The starting design was a 72-residue minibinder, and it sat against a largely helical surface of the bacterial regulatory protein RecX that was rich in arginine and lysine. None of the binders here was ever made or assayed, so the structures and outcomes are all predictions.

The target sequence was: MRILHLRQHGELWATVLLEDGTALRCPLSVLTDFGLRKGQELSPSTITALRRESQRWSIRHTALRLIARRMHSQEELRRKLLHRFPAEAELIDSVLEELAQQGYIDDYAYAEAFVRHQIERKAVSPQQLLVALRRRGVAPETAKAVVAAALPEDAIIEQVRRAAERKLRLLQHKDRFQQWRAVAGYLGRCGFPAGLVQRVLREYFSEIPGDTDVA

The binder began as: MSEELLERMRRVLREGGLRGIAEEAAAEEGVSIEDLTEEQASEVVREKFYDLADETDDPEAEDLYDELAEAV

Structure prediction before any mutation:
Amino acid sequence: MRILHLRQHGELWATVLLEDGTALRCPLSVLTDFGLRKGQELSPSTITALRRESQRWSIRHTALRLIARRMHSQEELRRKLLHRFPAEAELIDSVLEELAQQGYIDDYAYAEAFVRHQIERKAVSPQQLLVALRRRGVAPETAKAVVAAALPEDAIIEQVRRAAERKLRLLQHKDRFQQWRAVAGYLGRCGFPAGLVQRVLREYFSEIPGDTDVA
Amino acid sequence: MSEELLERMRRVLREGGLRGIAEEAAAEEGVSIEDLTEEQASEVVREKFYDLADETDDPEAEDLYDELAEAV
């Protein structure tokens, strides 16, 4: 199969037009590595290798752009790459292994950054963080260690208070019993330890029957 | 991500076309949007967009949701 034309599109891409009308979209670096020229005869095996290397480059380039925007876990990258390259699971895994070996992927550092960002953004429970990290493919031991370091017991109580106060701000038009029910239900669904939830509920709702320990 | 889509979404934000999203986010919090101040409604919507960004596997959707959260 003979190359009829090579046309560059921007800084990264070219089109290789073959005599049968086939157009191959190739990264310039791949085109250079293969030494492609107008009028060159390509074997079927060379065309197959060219397609594979072009796809591998595209996957790697996409992954590096994602990483440049923010830190990712390996599983997070895998899912995003599969979304864009749904037929390329083996190439994706090969690229991700290479990037991990090169230090572009570090799930422990990712977990630390993720937890810090979640805490800065909103009130969160240890259970919510563990679930979120596991969904992102962080190993259970790593997730547990990172969450425990970020939220010792004193910090957990502050998260319960933050969650309660946020919910109360949204419920200013409700009576105190309605507020208590909504906050208690919300804190329970967040997965905070029941003892800490009860302490905070007594702190904010000392007048409610059944929680009458008045300071 | 299409620049046309981004500009359309920014226009919707500026013109208050986020009412449906705000109503859904408020309902998830167990409140009516009518009971929220403008600042409270913005906070609820912002958190909703960040949650959507965290849940999607589509990088273009993630960028859009993050940008919408920042614009609120």

The binder's second helix, the following loop and the start of its third helix met the target from R166 to H173. The rest of the third helix crossed the target's R121 and K122, while the next loop and the fourth helix lay against the target between L66 and H83. Each new design was built from the best one so far, which I'll call the parent.

The first design changed E to N at position 29 and E to A at position 43. E29 had formed salt bridges with the target's R166 and K167, made a backbone hydrogen bond to K167 and touched L170, while E43 had paired with R169. Computed binding went down. The binder could not be placed reliably, perhaps because it had lost negative charge facing a basic patch, though neither change could be blamed alone.

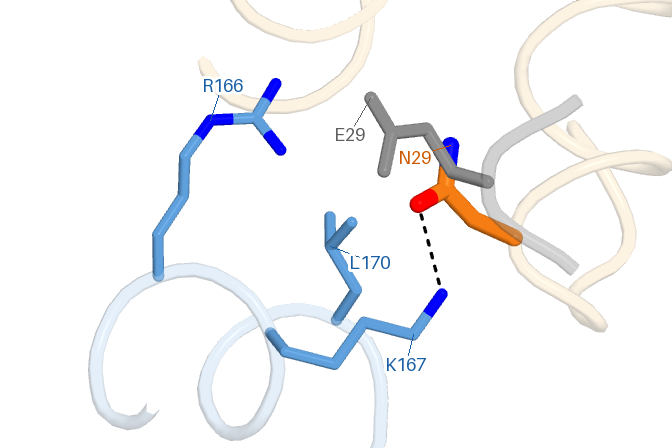
E to N at position 29 is shown with the old side chain in gray, the new one in orange, and the target's R166, K167 and L170 in blue. These views use one predicted model apiece and draw its polar contacts as dashes; a bond that most other predictions lack is treated as absent in the text.

Next came L to E at position 36, a loop residue that had rested against the target's L170. Computed binding fell, and no clear placement emerged. A charged carboxylate was probably a poor partner for a leucine.

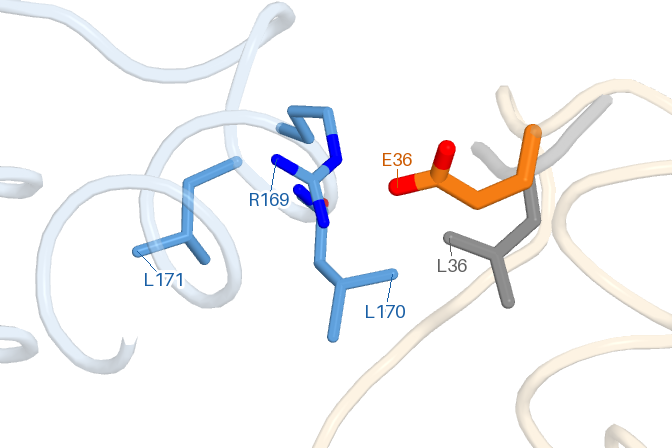
L to E at position 36 is overlaid on the parent's pose, beside the target's R169, L170 and L171.

Another design combined L to F at position 36 with D to V at position 51. The leucine had touched the target's L170, and the aspartate had paired with its R121 and K122. This pair lowered computed binding and left the binder's position uncertain. The bulkier ring, the missing charge or both could have been responsible.

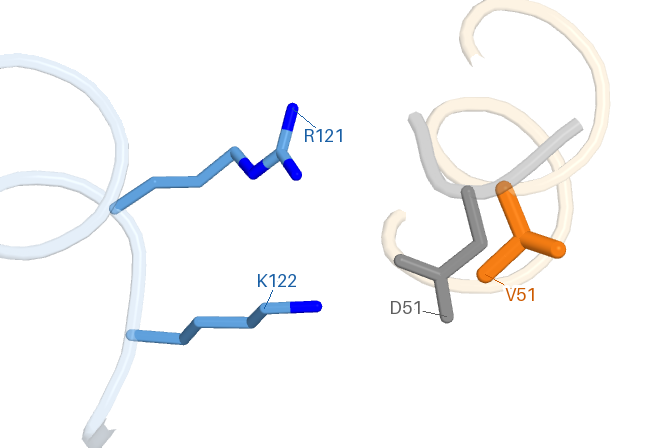
D to V at position 51 is overlaid on the parent's pose, near the target's R121 and K122.

E to Q at position 47 altered a third-helix residue that had formed a salt bridge with the target's R166. Computed binding went down, with no dependable picture of the complex. Glutamine is about the size of glutamate but neutral, so the charge was probably what mattered.

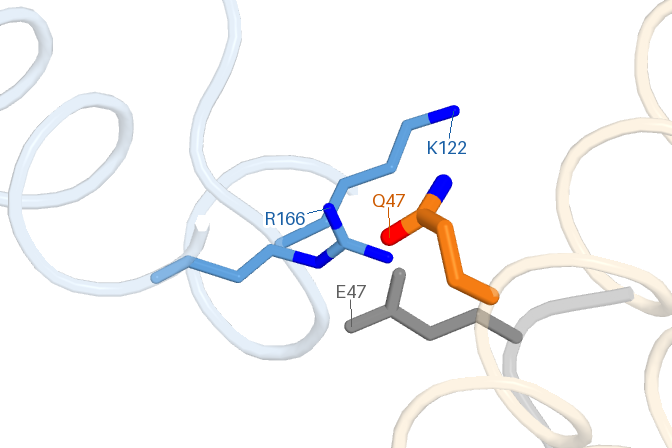
E to Q at position 47 appears with the target's K122 and R166.

Then came Y to W at position 50 together with D to N at position 63. The tyrosine had lain against the target's R121, and the aspartate had paired with its R69. Computed binding went up, and this design became the parent. W50 still lay against R121 and N63 made a hydrogen bond to R69, although the binder's D51 lost its salt bridge to R121. The broader ring may have given the arginine a better surface, but the two changes were never separated.

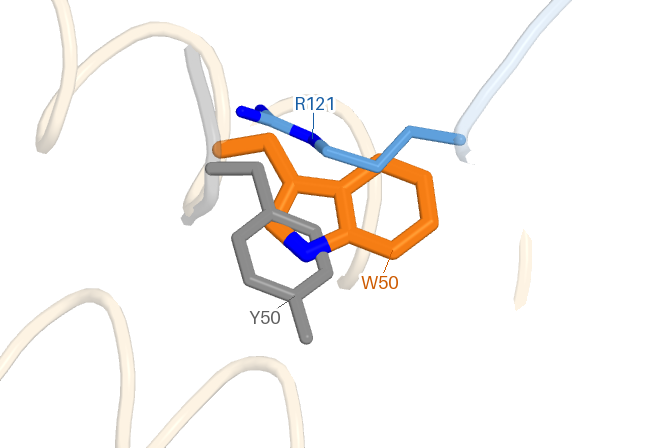
Y to W at position 50 is shown beside the target's R121.

T to S at position 56 trimmed a loop residue that had made no lasting contact with the target. Computed binding stayed about level, so the parent was kept. The serine only grazed the target's K80, suggesting that the lost methyl group had contributed little.

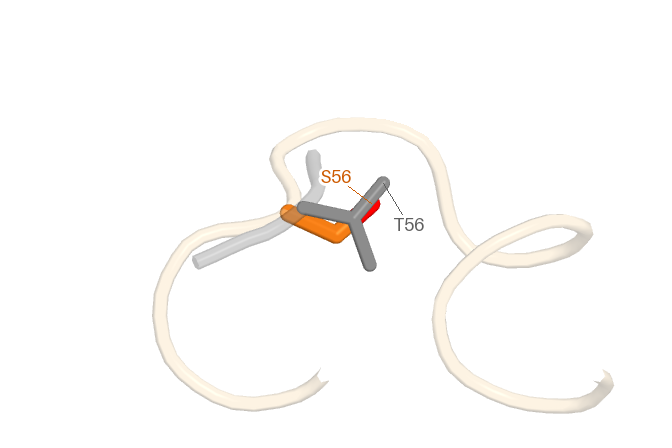
T to S at position 56 is shown with no target residue near enough to draw.

In the fourth helix, E to L at position 62 replaced a glutamate that had bridged the target's R70 and K80. Computed binding dropped sharply, and the binder had no convincing placement. Leucine cannot pair with positive charges, so the change probably removed an anchor.

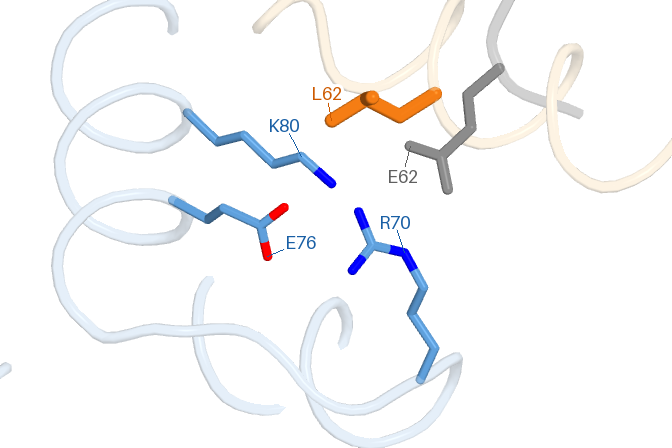
E to L at position 62 appears among the target's R70, E76 and K80.

L to D at position 36 returned to the leucine that leaned on the target's L170. Computed binding went far down, leaving no trustworthy pose. As with glutamate, the likely trouble was a charge where a nonpolar contact had been.

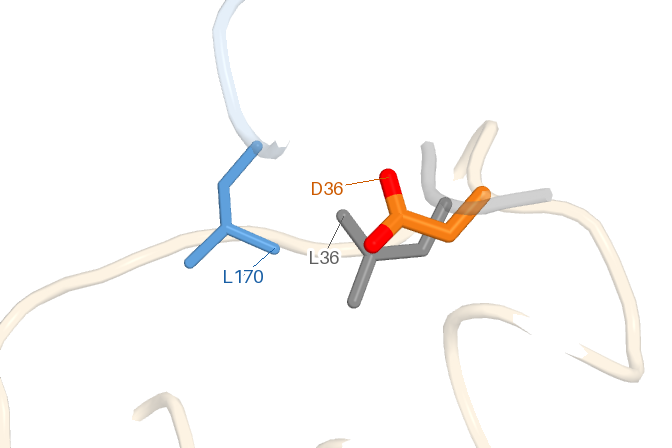
L to D at position 36 is overlaid on the parent's pose, next to the target's L170.

The next design carried D to L at position 35 and W to H at position 50, where the old residues had touched the target's H173 and R121, respectively. The result was lower computed binding. Both new residues kept those partners, and the binder's D66 even gained a salt bridge with the target's R69, so the contacts did not explain the decline. Histidine's smaller ring was one possible cause.

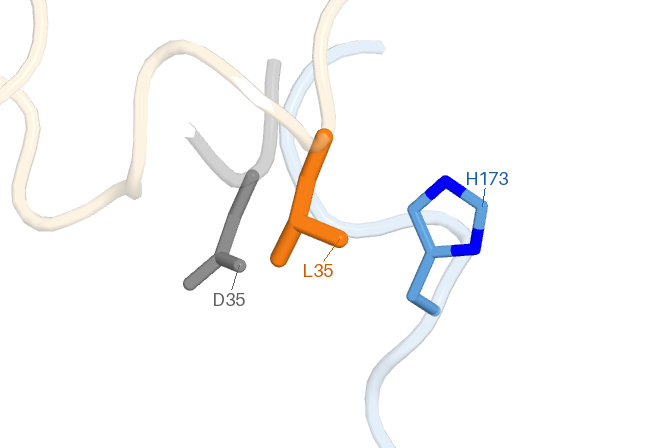
D to L at position 35 is shown with the target's H173.

E to Q at position 47 was then tried in the parent carrying W50 and N63, again removing the charge paired with the target's R166. Once more, computed binding went down. This time the glutamine could be seen resting on the target's K122, apparently a poor exchange for the salt bridge.

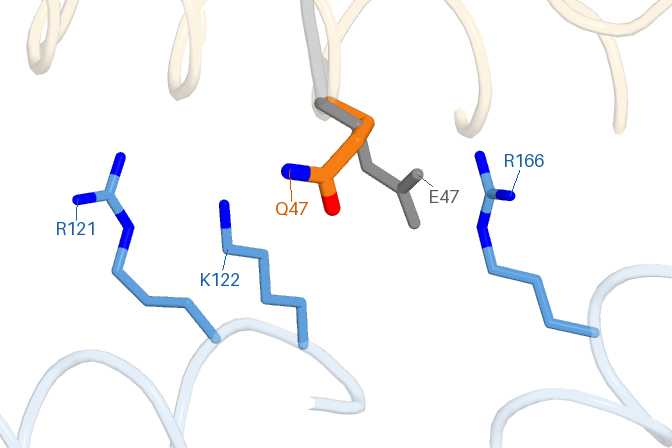
E to Q at position 47 appears with the target's R121, K122 and R166.

Q to F at position 40 came with D to I at position 58. The glutamine had hydrogen-bonded to the backbone of the target's R169 and touched L170, while the aspartate had sat against its H83. Computed binding fell steeply, and the complex had no reliable arrangement. The ring may have crowded the interface, or isoleucine may have disturbed the binder's loop.

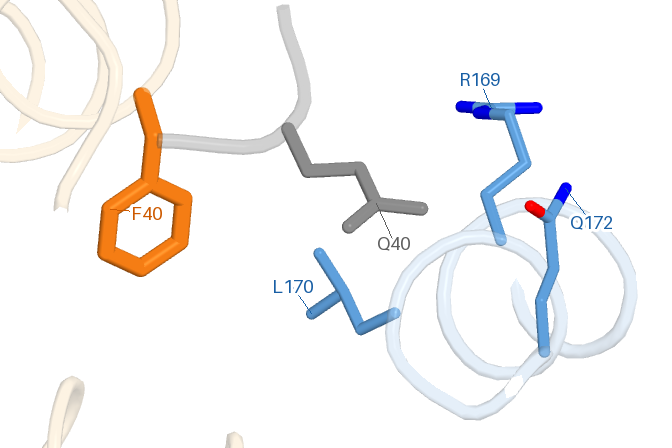
Q to F at position 40 is overlaid on the parent's pose, by the target's R169, L170 and Q172.

E to F at position 62 put an aromatic ring in place of the acid that paired with the target's R70 and K80. There was a large fall in computed binding, and no clear pose. Rings can sit well against positive side chains, but taken with the leucine result, this suggested a need for negative charge.

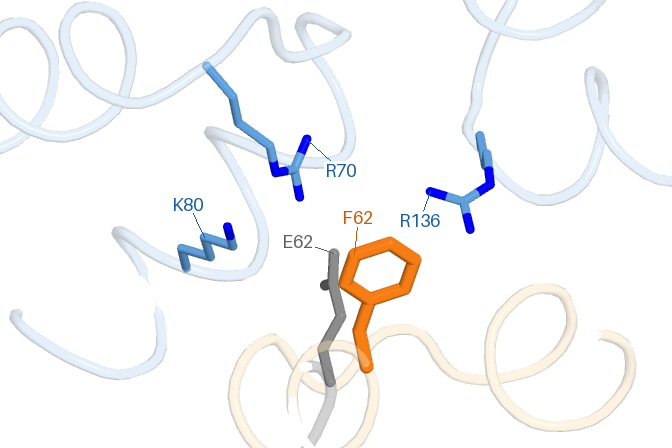
E to F at position 62 is shown with the target's R70, K80 and R136.

A to V at position 26 enlarged a second-helix residue that had no consistent contact with the target. Computed binding rose, making this the new parent. The valine made no steady contact either, and the only new feature was the binder's E62 lying near the target's like-charged E76, which did not explain a gain. Valine may have improved the binder's own packing.

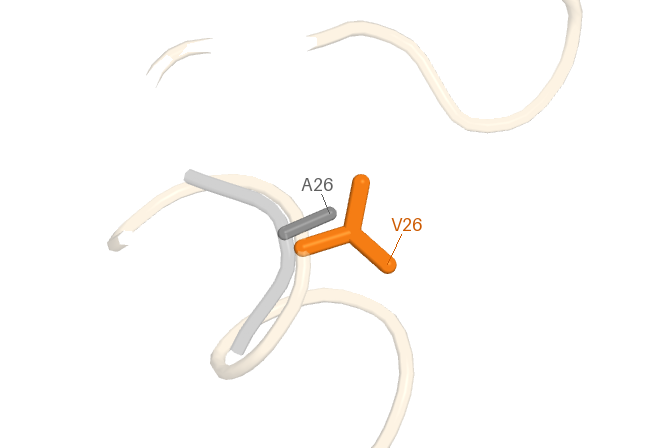
A to V at position 26 is shown without target residues, as none lay close enough.

Q to A at position 40 removed the side chain that hydrogen-bonded to the backbone of the target's R169. Computed binding went up, and the change was carried forward. The alanine just brushed the target's R169 and L170, while the binder's W50 gained contact with the target's K122. A small residue may have let the surfaces settle together, which would also fit the fall seen in the design with phenylalanine here.

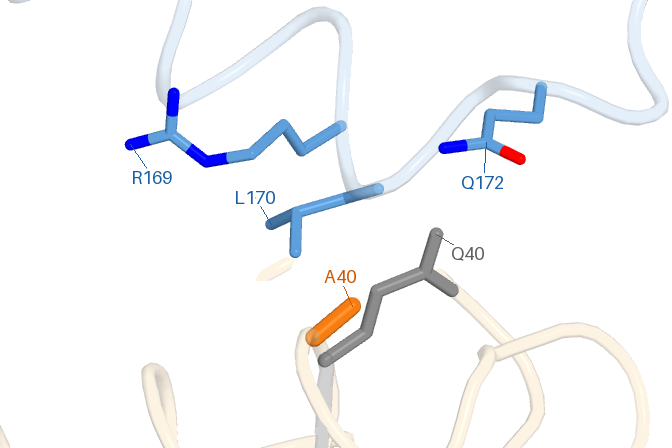
Q to A at position 40 appears beside the target's R169, L170 and Q172.

D to T at position 57 changed a loop residue that lay against the target's R79. This sent computed binding down. Threonine still touched R79, but the binder's D54 lost a backbone hydrogen bond to the target's R135, and its D58 lost contact with the target's H83. The aspartate may have helped hold the loop in shape.

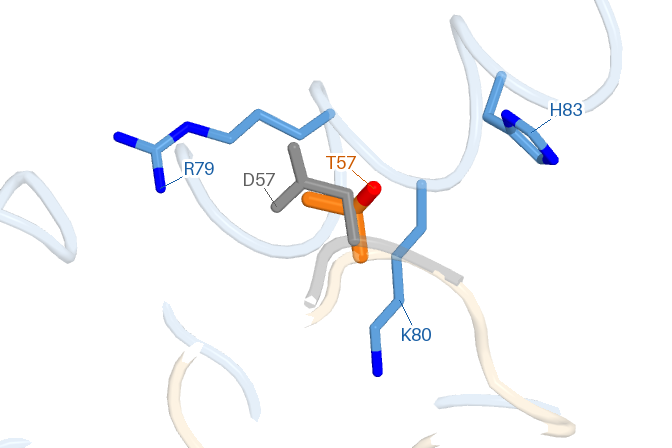
D to T at position 57 is shown with the target's R79, K80 and H83.

D to E at position 54 lengthened an acid that had formed salt bridges with the target's R121 and R136 and backbone hydrogen bonds to R135 and R136. Computed binding hardly moved, and the parent stayed. Of those links, the glutamate kept only the R121 bridge and the R136 backbone bond, but it added a hydrogen bond to the target's Q118. The binder's W50 also lost touch with K122. Gains and losses seemed to balance.

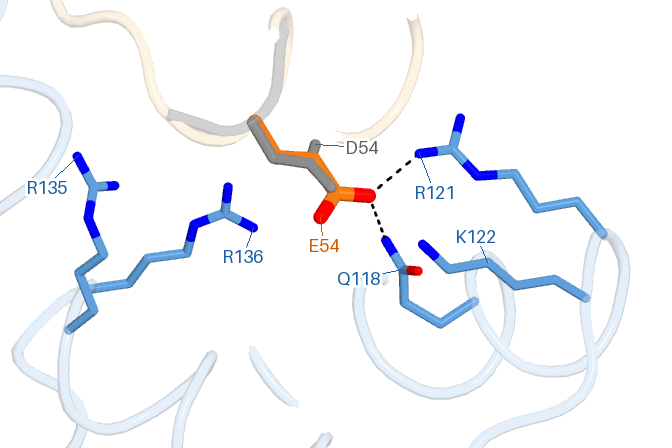
D to E at position 54 appears among the target's Q118, R121, K122, R135 and R136.

D to W at position 54 put a large neutral ring where that same aspartate had engaged the target's R121, R135 and R136. Computed binding went down a long way. The binder shifted, with tryptophan hydrogen-bonding to the target's Y110 and lying against Y110, A113, F114 and H117. Other contacts formed, including a salt bridge from the binder's E55 to the target's R136, but the binder's W50, D57 and D58 parted from K122, R79 and H83, respectively. The ring probably could not fill an acid's place among the arginines.

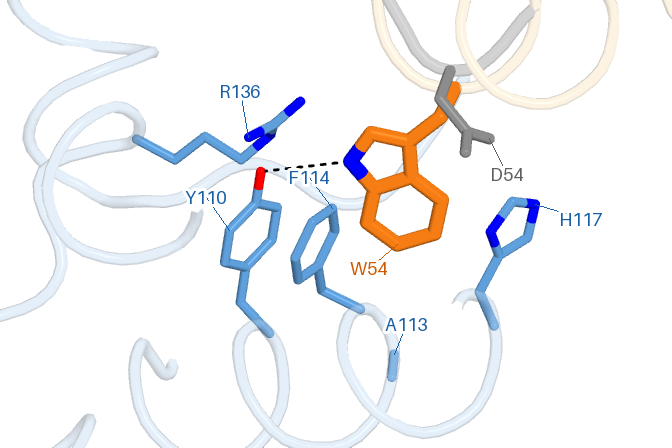
D to W at position 54 is shown with the parent overlaid on this design's pose, near the target's Y110, A113, F114, H117 and R136.

The best design overall carried A to V at position 26, Q to A at position 40, Y to W at position 50 and D to N at position 63. Its computed binding was far above that of the start, and its interface was predicted with confidence.

Its sequence was: MSEELLERMRRVLREGGLRGIAEEAVAEEGVSIEDLTEEAASEVVREKFWDLADETDDPEAENLYDELAEAV

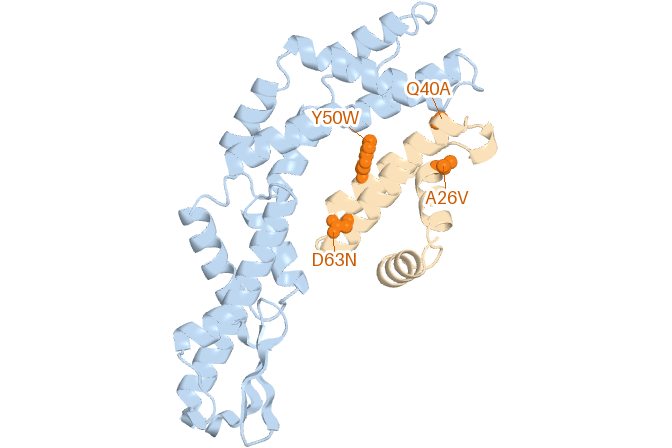
The whole final complex is shown with the target in pale blue, the binder in pale orange and the side chains that differ from the start as orange spheres.

So what did RecX want from a binder? The predictions favored acids facing its basic residues: glutamate at position 62 for R70 and K80, glutamate at 47 for R166, and either aspartate or glutamate at 54 for R121. The binder's E29, E43 and D51 also kept salt bridges, though they were only ever changed in pairs of substitutions. Around these charges, the predictions favored leucine at 36 against the target's L170, aspartate at 57, a small alanine at 40, and valine at 26, away from direct contact. Tryptophan at 50 and asparagine at 63 were favored as a pair. The changes to avoid, as modelled, were a charge at 36 from either acid, a neutral replacement at 47 or 57, a hydrophobic residue at 62 and a bulky ring at 54.